A minibinder against the CRISPR type III-B/RAMP module-associated protein Cmr5, from Betaproteobacteria, faced a mixed chemical problem. The helical site combined exposed hydrophobic side chains with charged and polar ones, so a partner had to cover the greasy parts without stranding a charge away from water.

Target sequence: MQTLQQERAKHALKEVKALKDEKKEDGNKLTARASELPFMIHVNGLGQAAAFFKSKGDKDGYGRIYGLLSGWLTQPGRPFAGKADLMEAITQSDLNIYRMAQTEAMQYMDWVKKFANAYLKSEK

Starting binder: MKKLTEEEAEDLQDDIVIETYDLAEKIAEFYGYKNAADKFSPEYQENPKVSIEEIDELFKKAWEFVQEQKPLIKKLVN

In silico complex, binder last:
Amino acid sequence: MQTLQQERAKHALKEVKALKDEKKEDGNKLTARASELPFMIHVNGLGQAAAFFKSKGDKDGYGRIYGLLSGWLTQPGRPFAGKADLMEAITQSDLNIYRMAQTEAMQYMDWVKKFANAYLKSEK
Amino acid sequence: MKKLTEEEAEDLQDDIVIETYDLAEKIAEFYGYKNAADKFSPEYQENPKVSIEEIDELFKKAWEFVQEQKPLIKKLVN
Repeated sequence: MQTLQQERAKHALKEVKALKDEKKEDGNKLTARASELPFMIHVNGLGQAAAFFKSKGDKDGYGRIYGLLSGWLTQPGRPFAGKADLMEAITQSDLNIYRMAQTEAMQYMDWVKKFANAYLKSEK
Repeated sequence: MKKLTEEEAEDLQDDIVIETYDLAEKIAEFYGYKNAADKFSPEYQENPKVSIEEIDELFKKAWEFVQEQKPLIKKLVN
């Protein structure tokens, strides 16, 4: 049996390695977005941070990092289980679910940020 | 004075984002704020090592510093 931290790390590692293998996005841009999203959640809250990232579309890694968080939070057993997308989930959730998702997002994004630094950060 | 290409300016901005937020988290850790989720955690609310207001101010200043660099860096492109 794996702990929730192990599940977060496993999912984050899988997704970060997939981003590296695709080679469609600049790894340093992805790392910057992975560092920025959890910080923006802390300062402005999950809803505003998610909306900002979504508004950028696929520009400069915003869409890809948004997608990682959205994919995690909407999995079975996660706060937004059964929702199609993070923004729909945020706008439809009650306060208790929203607060759970905010905490979970921060825990998950800490792993994404660490793995982005290890696997995506460019030396060029 | 030499100007940056757009790519060089974007790289500098991204480096500033990464390094500024890393520094802010290290400072917060020094004060006992060890988990990025601590702000939203009931466990932290019951026994805080520093006030949430102090940590919020630190992270807000880091965020503002990052935002302030964007227009300055943009001026270097041209």

Every structure and every shift in binding described here came from computation, and none was checked by measurement. All mutations were in the binder, and each round was built on and compared with the incumbent, the best design up to then.

Round 1 combined p.Gln45Arg and p.Ile52Val, and the pair was predicted to be helpful. Neither position, in helices 3 and 4 respectively, held a steady target contact before or after. Binder Tyr44 gained packing against target Gln107, so the benefit may have been indirect, but it could not be assigned to either mutation. Both were carried forward.

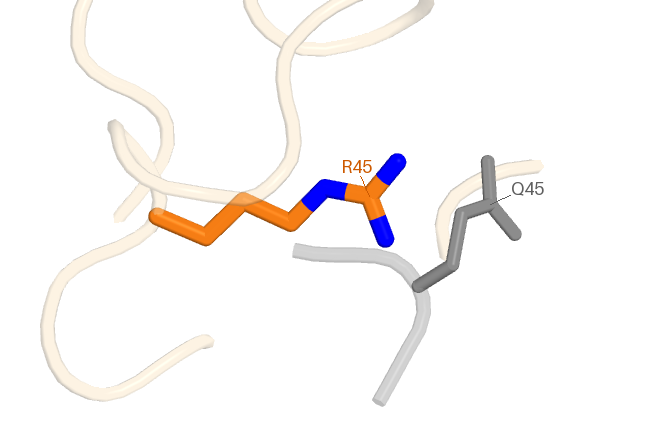
The site of p.Gln45Arg, with the old side chain gray and the new one orange; target residues, blue in close-ups, were too distant to draw. Throughout, dashed lines are the polar contacts of just the one model drawn; a bond that most other predictions lack is treated as absent in the text.

Round 2 brought p.Ile18Arg and p.Lys39Asn, and predicted binding was sharply reduced. In helix 1, Arg18 still lay against target Thr31 and Ala32 but put a positive charge near target Lys121. In helix 2, Asn39 gave up the lysine's packing on target His42 and its hydrogen bond to that residue's backbone. Repulsion and lost contact were both plausible causes.

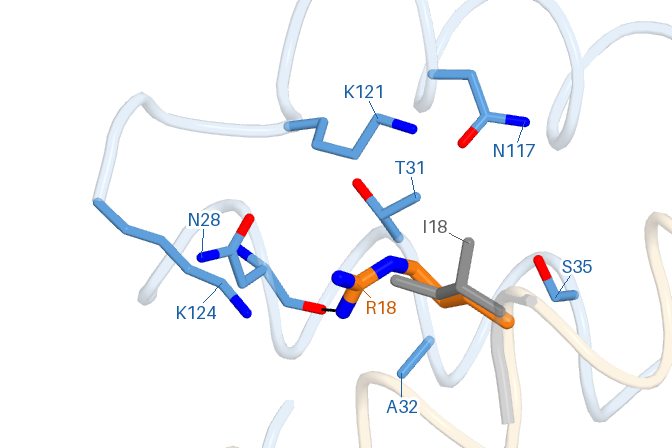
The p.Ile18Arg mutation with target Thr31, Ala32 and Lys121.

In round 3, p.Glu25Arg was strongly disfavored by the calculation. Glu25, in helix 1, had rested against target Phe39 and formed a salt bridge with target Lys113, although it also sat near target Asp110. The variant could not be placed reliably. Reversing the charge beside that lysine probably cost more than any relief near the aspartate returned.

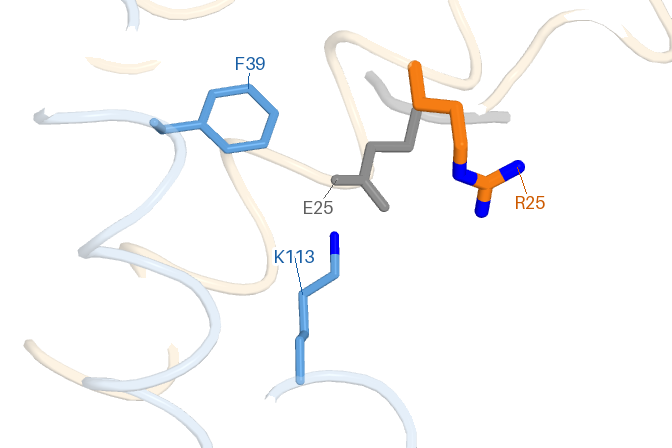
The p.Glu25Arg variant laid onto the earlier pose, beside target Phe39 and Lys113.

Round 4, p.Ser41Leu with p.Tyr44Glu, was expected to hurt. Loop residue Ser41 had hydrogen-bonded to target Gln107, whereas leucine only packed there. Tyr44, in helix 3, had hydrogen-bonded to target Gln5 and Gln107 and leaned on the latter, while glutamate held no steady contact. Losing these partners for the glutamine amides may have explained the decline.

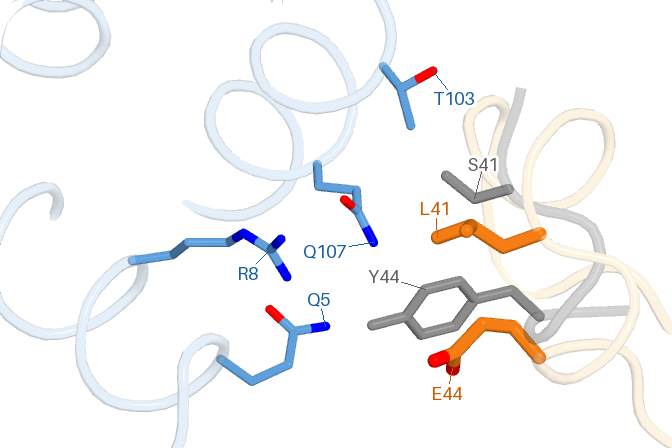
The p.Tyr44Glu and p.Ser41Leu mutations near target Gln5, Arg8, Thr103 and Gln107.

Round 5 changed helix 4 with p.Asp56Glu and p.Phe59Leu, which together were predicted to impair binding. Asp56 had hydrogen-bonded to target His42, but the longer glutamate only grazed it. Leu59 still met target Phe39 and His42, though without phenylalanine's broad aromatic face. Either change could have loosened the fit around the histidine.

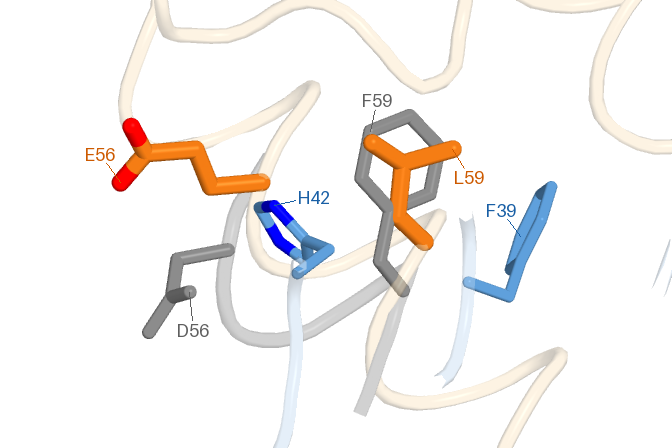
The p.Phe59Leu and p.Asp56Glu mutations facing target Phe39 and His42.

In round 6, p.Val17Tyr and p.Asn35Tyr were predicted to be very harmful. Val17, in helix 1, had nestled against target Ala32 and Glu36, and loop residue Asn35 had hydrogen-bonded to target Asp110. No dependable binding mode emerged. Crowding by a large ring in valine's place was a reasonable guess, but the two tyrosines were not tested separately.

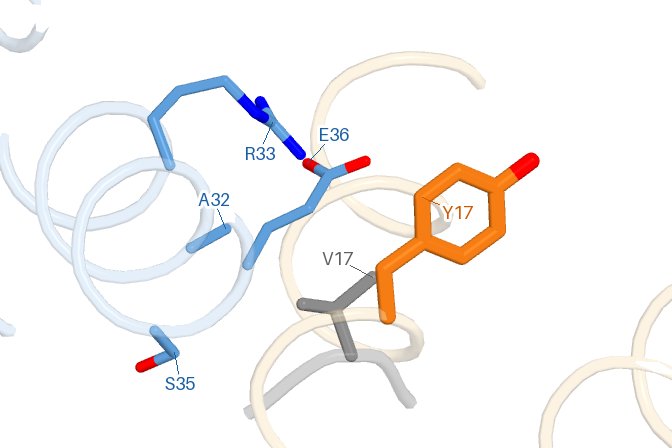
The p.Val17Tyr mutation overlaid on the earlier pose, with target Ala32, Arg33, Ser35 and Glu36.

Round 7 paired p.Glu25Arg with p.Lys70Asp, and the calculation strongly disfavored it. Both mutations reversed a charge in a salt bridge: Glu25 had paired with target Lys113, and Lys70, in helix 4, with target Glu36. The new complex was too uncertain to interpret. Since p.Glu25Arg had done similar damage alone, the result said little about position 70.

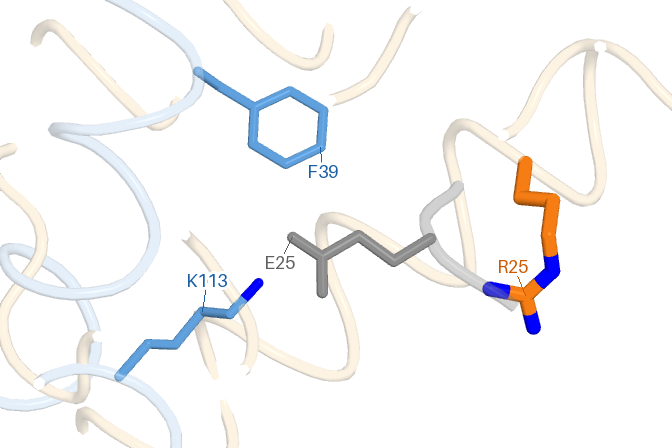
Target Phe39 and Lys113 next to p.Glu25Arg, with the variant superimposed on the earlier pose.

Round 8 introduced p.Glu10Asp and p.Ile18Phe in helix 1, a combination expected to hurt badly. Glu10 had formed a salt bridge with target Lys29 while lying near target Asp60, and Ile18 had covered target Thr31 and Ala32. A shorter acid might have reached the lysine poorly, and a rigid ring might have fitted badly, but there was no trustworthy pose to check.

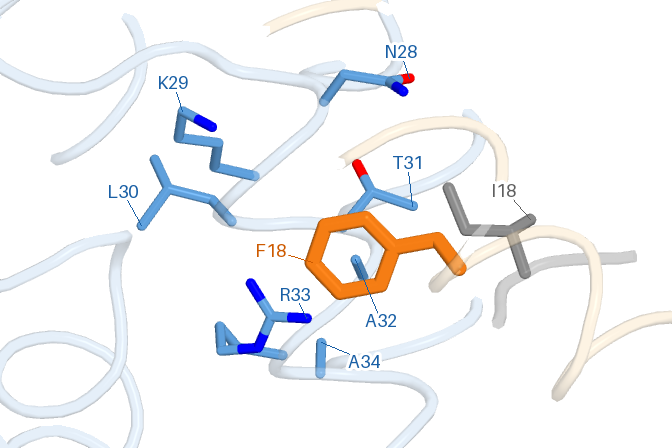
The p.Ile18Phe mutation placed on the earlier pose, along target Asn28 to Ala34.

With p.Val17His and p.Phe59Gln in round 9, predicted binding was greatly reduced. Val17 had contacted target Ala32 and Glu36, and Phe59 had contacted target Phe39 and His42. The variant found no convincing placement, perhaps because two hydrophobic packing residues had become polar groups that were costly to bury.

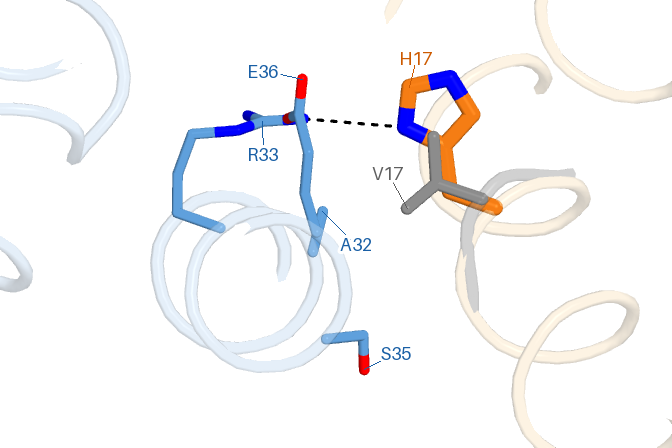
The p.Val17His mutation among target Ala32, Arg33, Ser35 and Glu36.

Round 10 tested p.Asn35Ser, which was predicted to improve binding. The loop lost its hydrogen bond to target Asp110, and serine made no steady contact in return. Elsewhere, binder Tyr21 gained packing against target Pro38 and Lys113, binder Asp22 gained a salt bridge to that lysine, and like-charge approaches to target Asp26 and Asp60 disappeared. The smaller residue may have let helix 1 settle better. This variant became the incumbent.

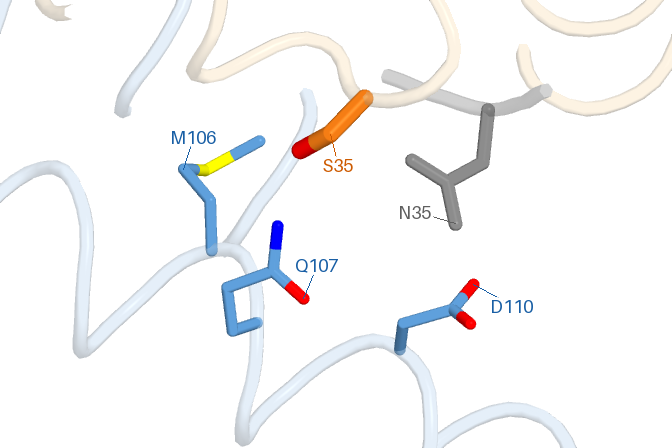
The p.Asn35Ser mutation near target Met106, Gln107 and Asp110.

In round 11, p.Phe59Ser and p.Trp63Met in helix 4 were disfavored by the calculation. Ser59 still touched target Phe39 and His42 and added a hydrogen bond to the histidine. Met63 kept tryptophan's contacts with target Phe39, Met40 and Val43 but not Glu36. The recent gains at binder Tyr21 and Asp22 also vanished. One hydrogen bond apparently could not repay the loss of two aromatic side chains.

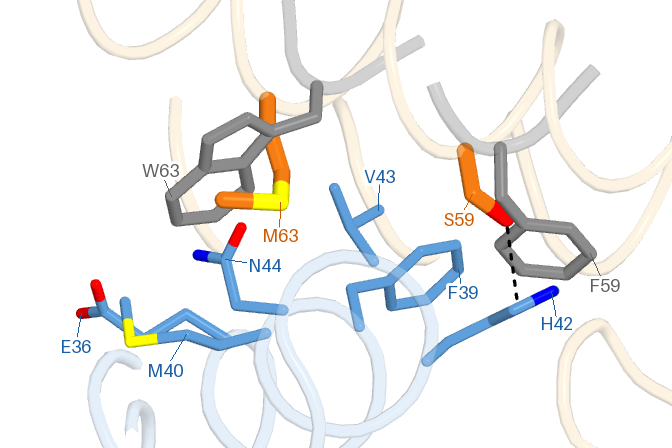
The p.Trp63Met and p.Phe59Ser mutations with target Glu36, Phe39, Met40, His42 and Val43.

Round 12 joined p.Glu19Asn to p.Lys39Phe, and the pair was expected to help. Glu19, in helix 1, had only brushed target Lys121, and asparagine had no steady partner. The binder's new Phe39 lost the hydrogen bond to the backbone of target His42 but still packed against that residue. Binder Tyr33 gained a hydrogen bond to the same histidine, and binder Ala36 replaced Ala37 against target Met106. Ring-against-ring packing was an attractive explanation, though this round did not isolate it. Both mutations were kept.

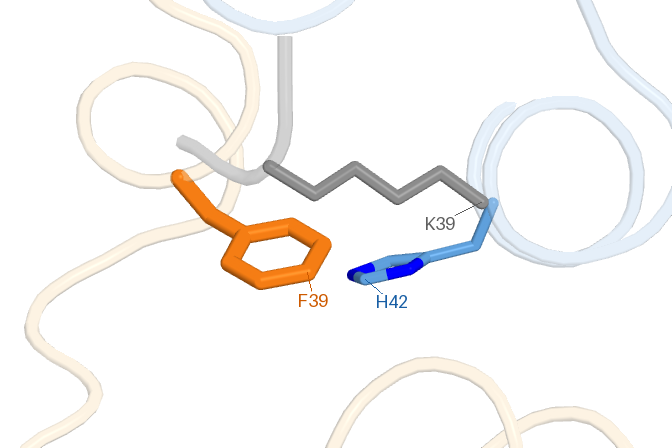
The p.Lys39Phe mutation beside target His42.

Round 13, p.Ala37Thr with p.Phe59Leu, was predicted to impair binding severely. Ala37, in helix 2, had sat against target Gln107. Threonine made a backbone hydrogen bond there, plus packing and a hydrogen bond with target Gln5, while Leu59 stayed on target Phe39 and His42. However, the binder shifted, and its Thr20, Tyr21 and Tyr33 lost contacts with target Phe39, Pro38 and His42, respectively. The new polar bonds seemed to come at the expense of the central fit.

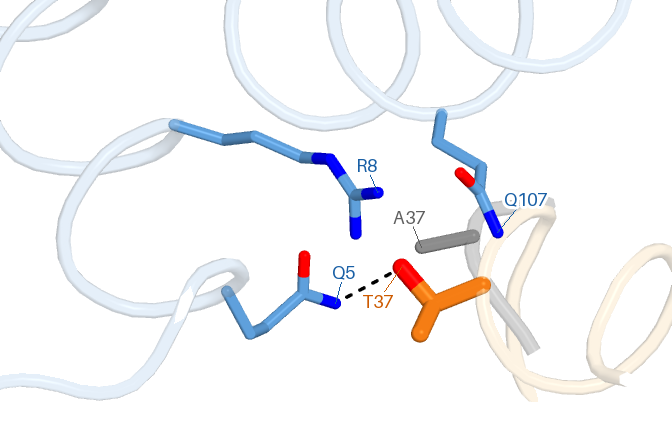
The p.Ala37Thr mutation near target Gln5, Arg8 and Gln107, with the old binder laid onto the new pose.

In round 14, p.Ile18Trp was predicted to be harmful. Tryptophan kept the contact with target Thr31, left Ala32, and reached target Ser35, Lys113 and Asn117. Meanwhile binder Asp22 lost its salt bridge to target Lys113, and binder Trp63 came off target Glu36. The bulky ring probably disturbed interactions worth more than those it added.

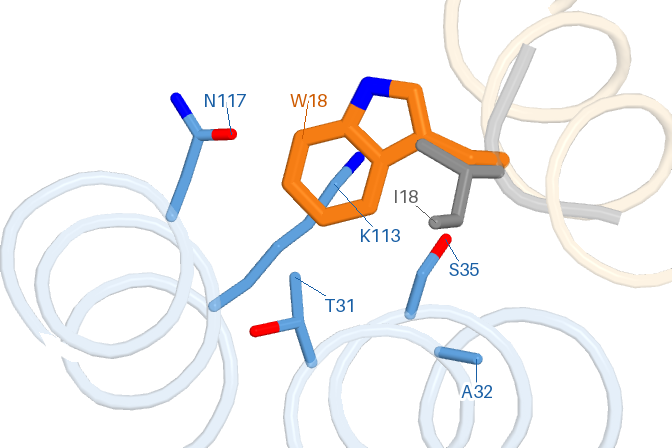
The p.Ile18Trp mutation with target Thr31, Ala32, Ser35, Lys113 and Asn117.

Round 15 applied p.Phe39Lys and p.Ser41Leu, and predicted binding was much reduced. The restored lysine regained its hydrogen bond to the backbone of target His42. Leu41 packed against target Thr103 and Gln107, where serine had only skimmed Thr103. These local gains did not explain the result. A likelier cause lay in helix 1, where Thr20 left target Phe39 and Tyr21 left target Pro38 and Lys113.

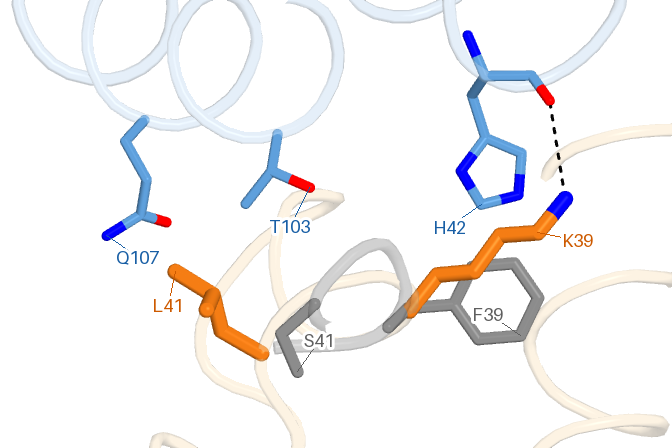
The p.Phe39Lys and p.Ser41Leu mutations by target His42, Thr103 and Gln107.

Round 16 combined p.Ser41Met and p.Phe59Leu, which the calculation heavily disfavored. Met41 lay against target Gln107, and Leu59 retained phenylalanine's partners. Yet the binder lost the hydrogen bond from Tyr33 to target His42, the packing of Ala36 on target Met106, and the backbone hydrogen bond from Phe40 to target Thr103. The region around helix 2 may have been unseated, although neither mutation could be blamed alone.

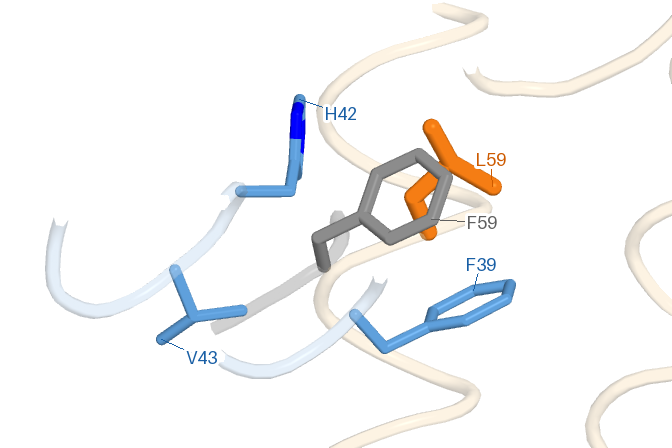
The p.Phe59Leu mutation opposite target Phe39, His42 and Val43.

The best design overall was the incumbent from round 12, carrying p.Glu19Asn, p.Asn35Ser, p.Lys39Phe, p.Gln45Arg and p.Ile52Val. Its predicted binding was greatly improved over the start, and its interface was modelled with confidence.

Final binder: MKKLTEEEAEDLQDDIVINTYDLAEKIAEFYGYKSAADFFSPEYRENPKVSVEEIDELFKKAWEFVQEQKPLIKKLVN

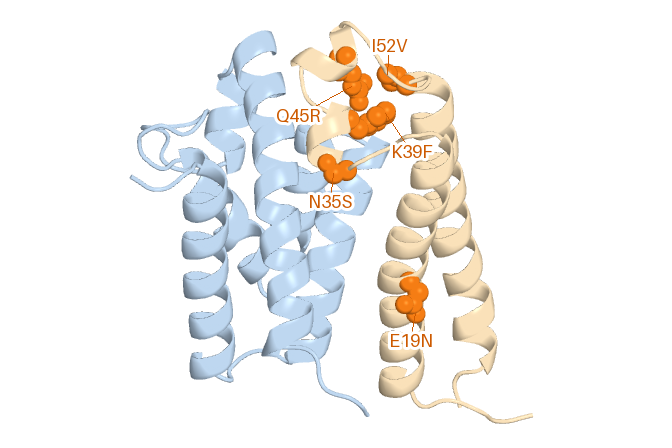
The final complex, with the target pale blue, the binder pale orange and side chains that differ from the start as orange spheres.

The predictions favored an aromatic-rich cover over target Phe39 and His42. Binder Tyr21, Phe59 and Trp63 surrounded the target phenylalanine, supported by Thr20, Ala62 and Val66. Binder Phe39, Phe40 and Phe59 packed against the histidine, and Tyr33 hydrogen-bonded to it. Along helix 1, the preferred design kept modest aliphatic side chains at 17 and 18, plus acids facing target bases: Glu7 with Lys124, Glu10 with Lys29, Asp14 with Lys29 and Arg33, and Asp22 with Lys113. It also had small residues at binder positions 35, 36, 37 and 41.

The clearest things to avoid in the binder, judging from single mutations, were arginine at 25 and tryptophan at 18. Rings at 17, larger hydrophobic residues at 41 and non-aromatic replacements at 59 were also disfavored, though only ever tested alongside another mutation. Overall, the calculations tended to favor preserving the central packing and nearby salt bridges over adding a local hydrogen bond or extra bulk.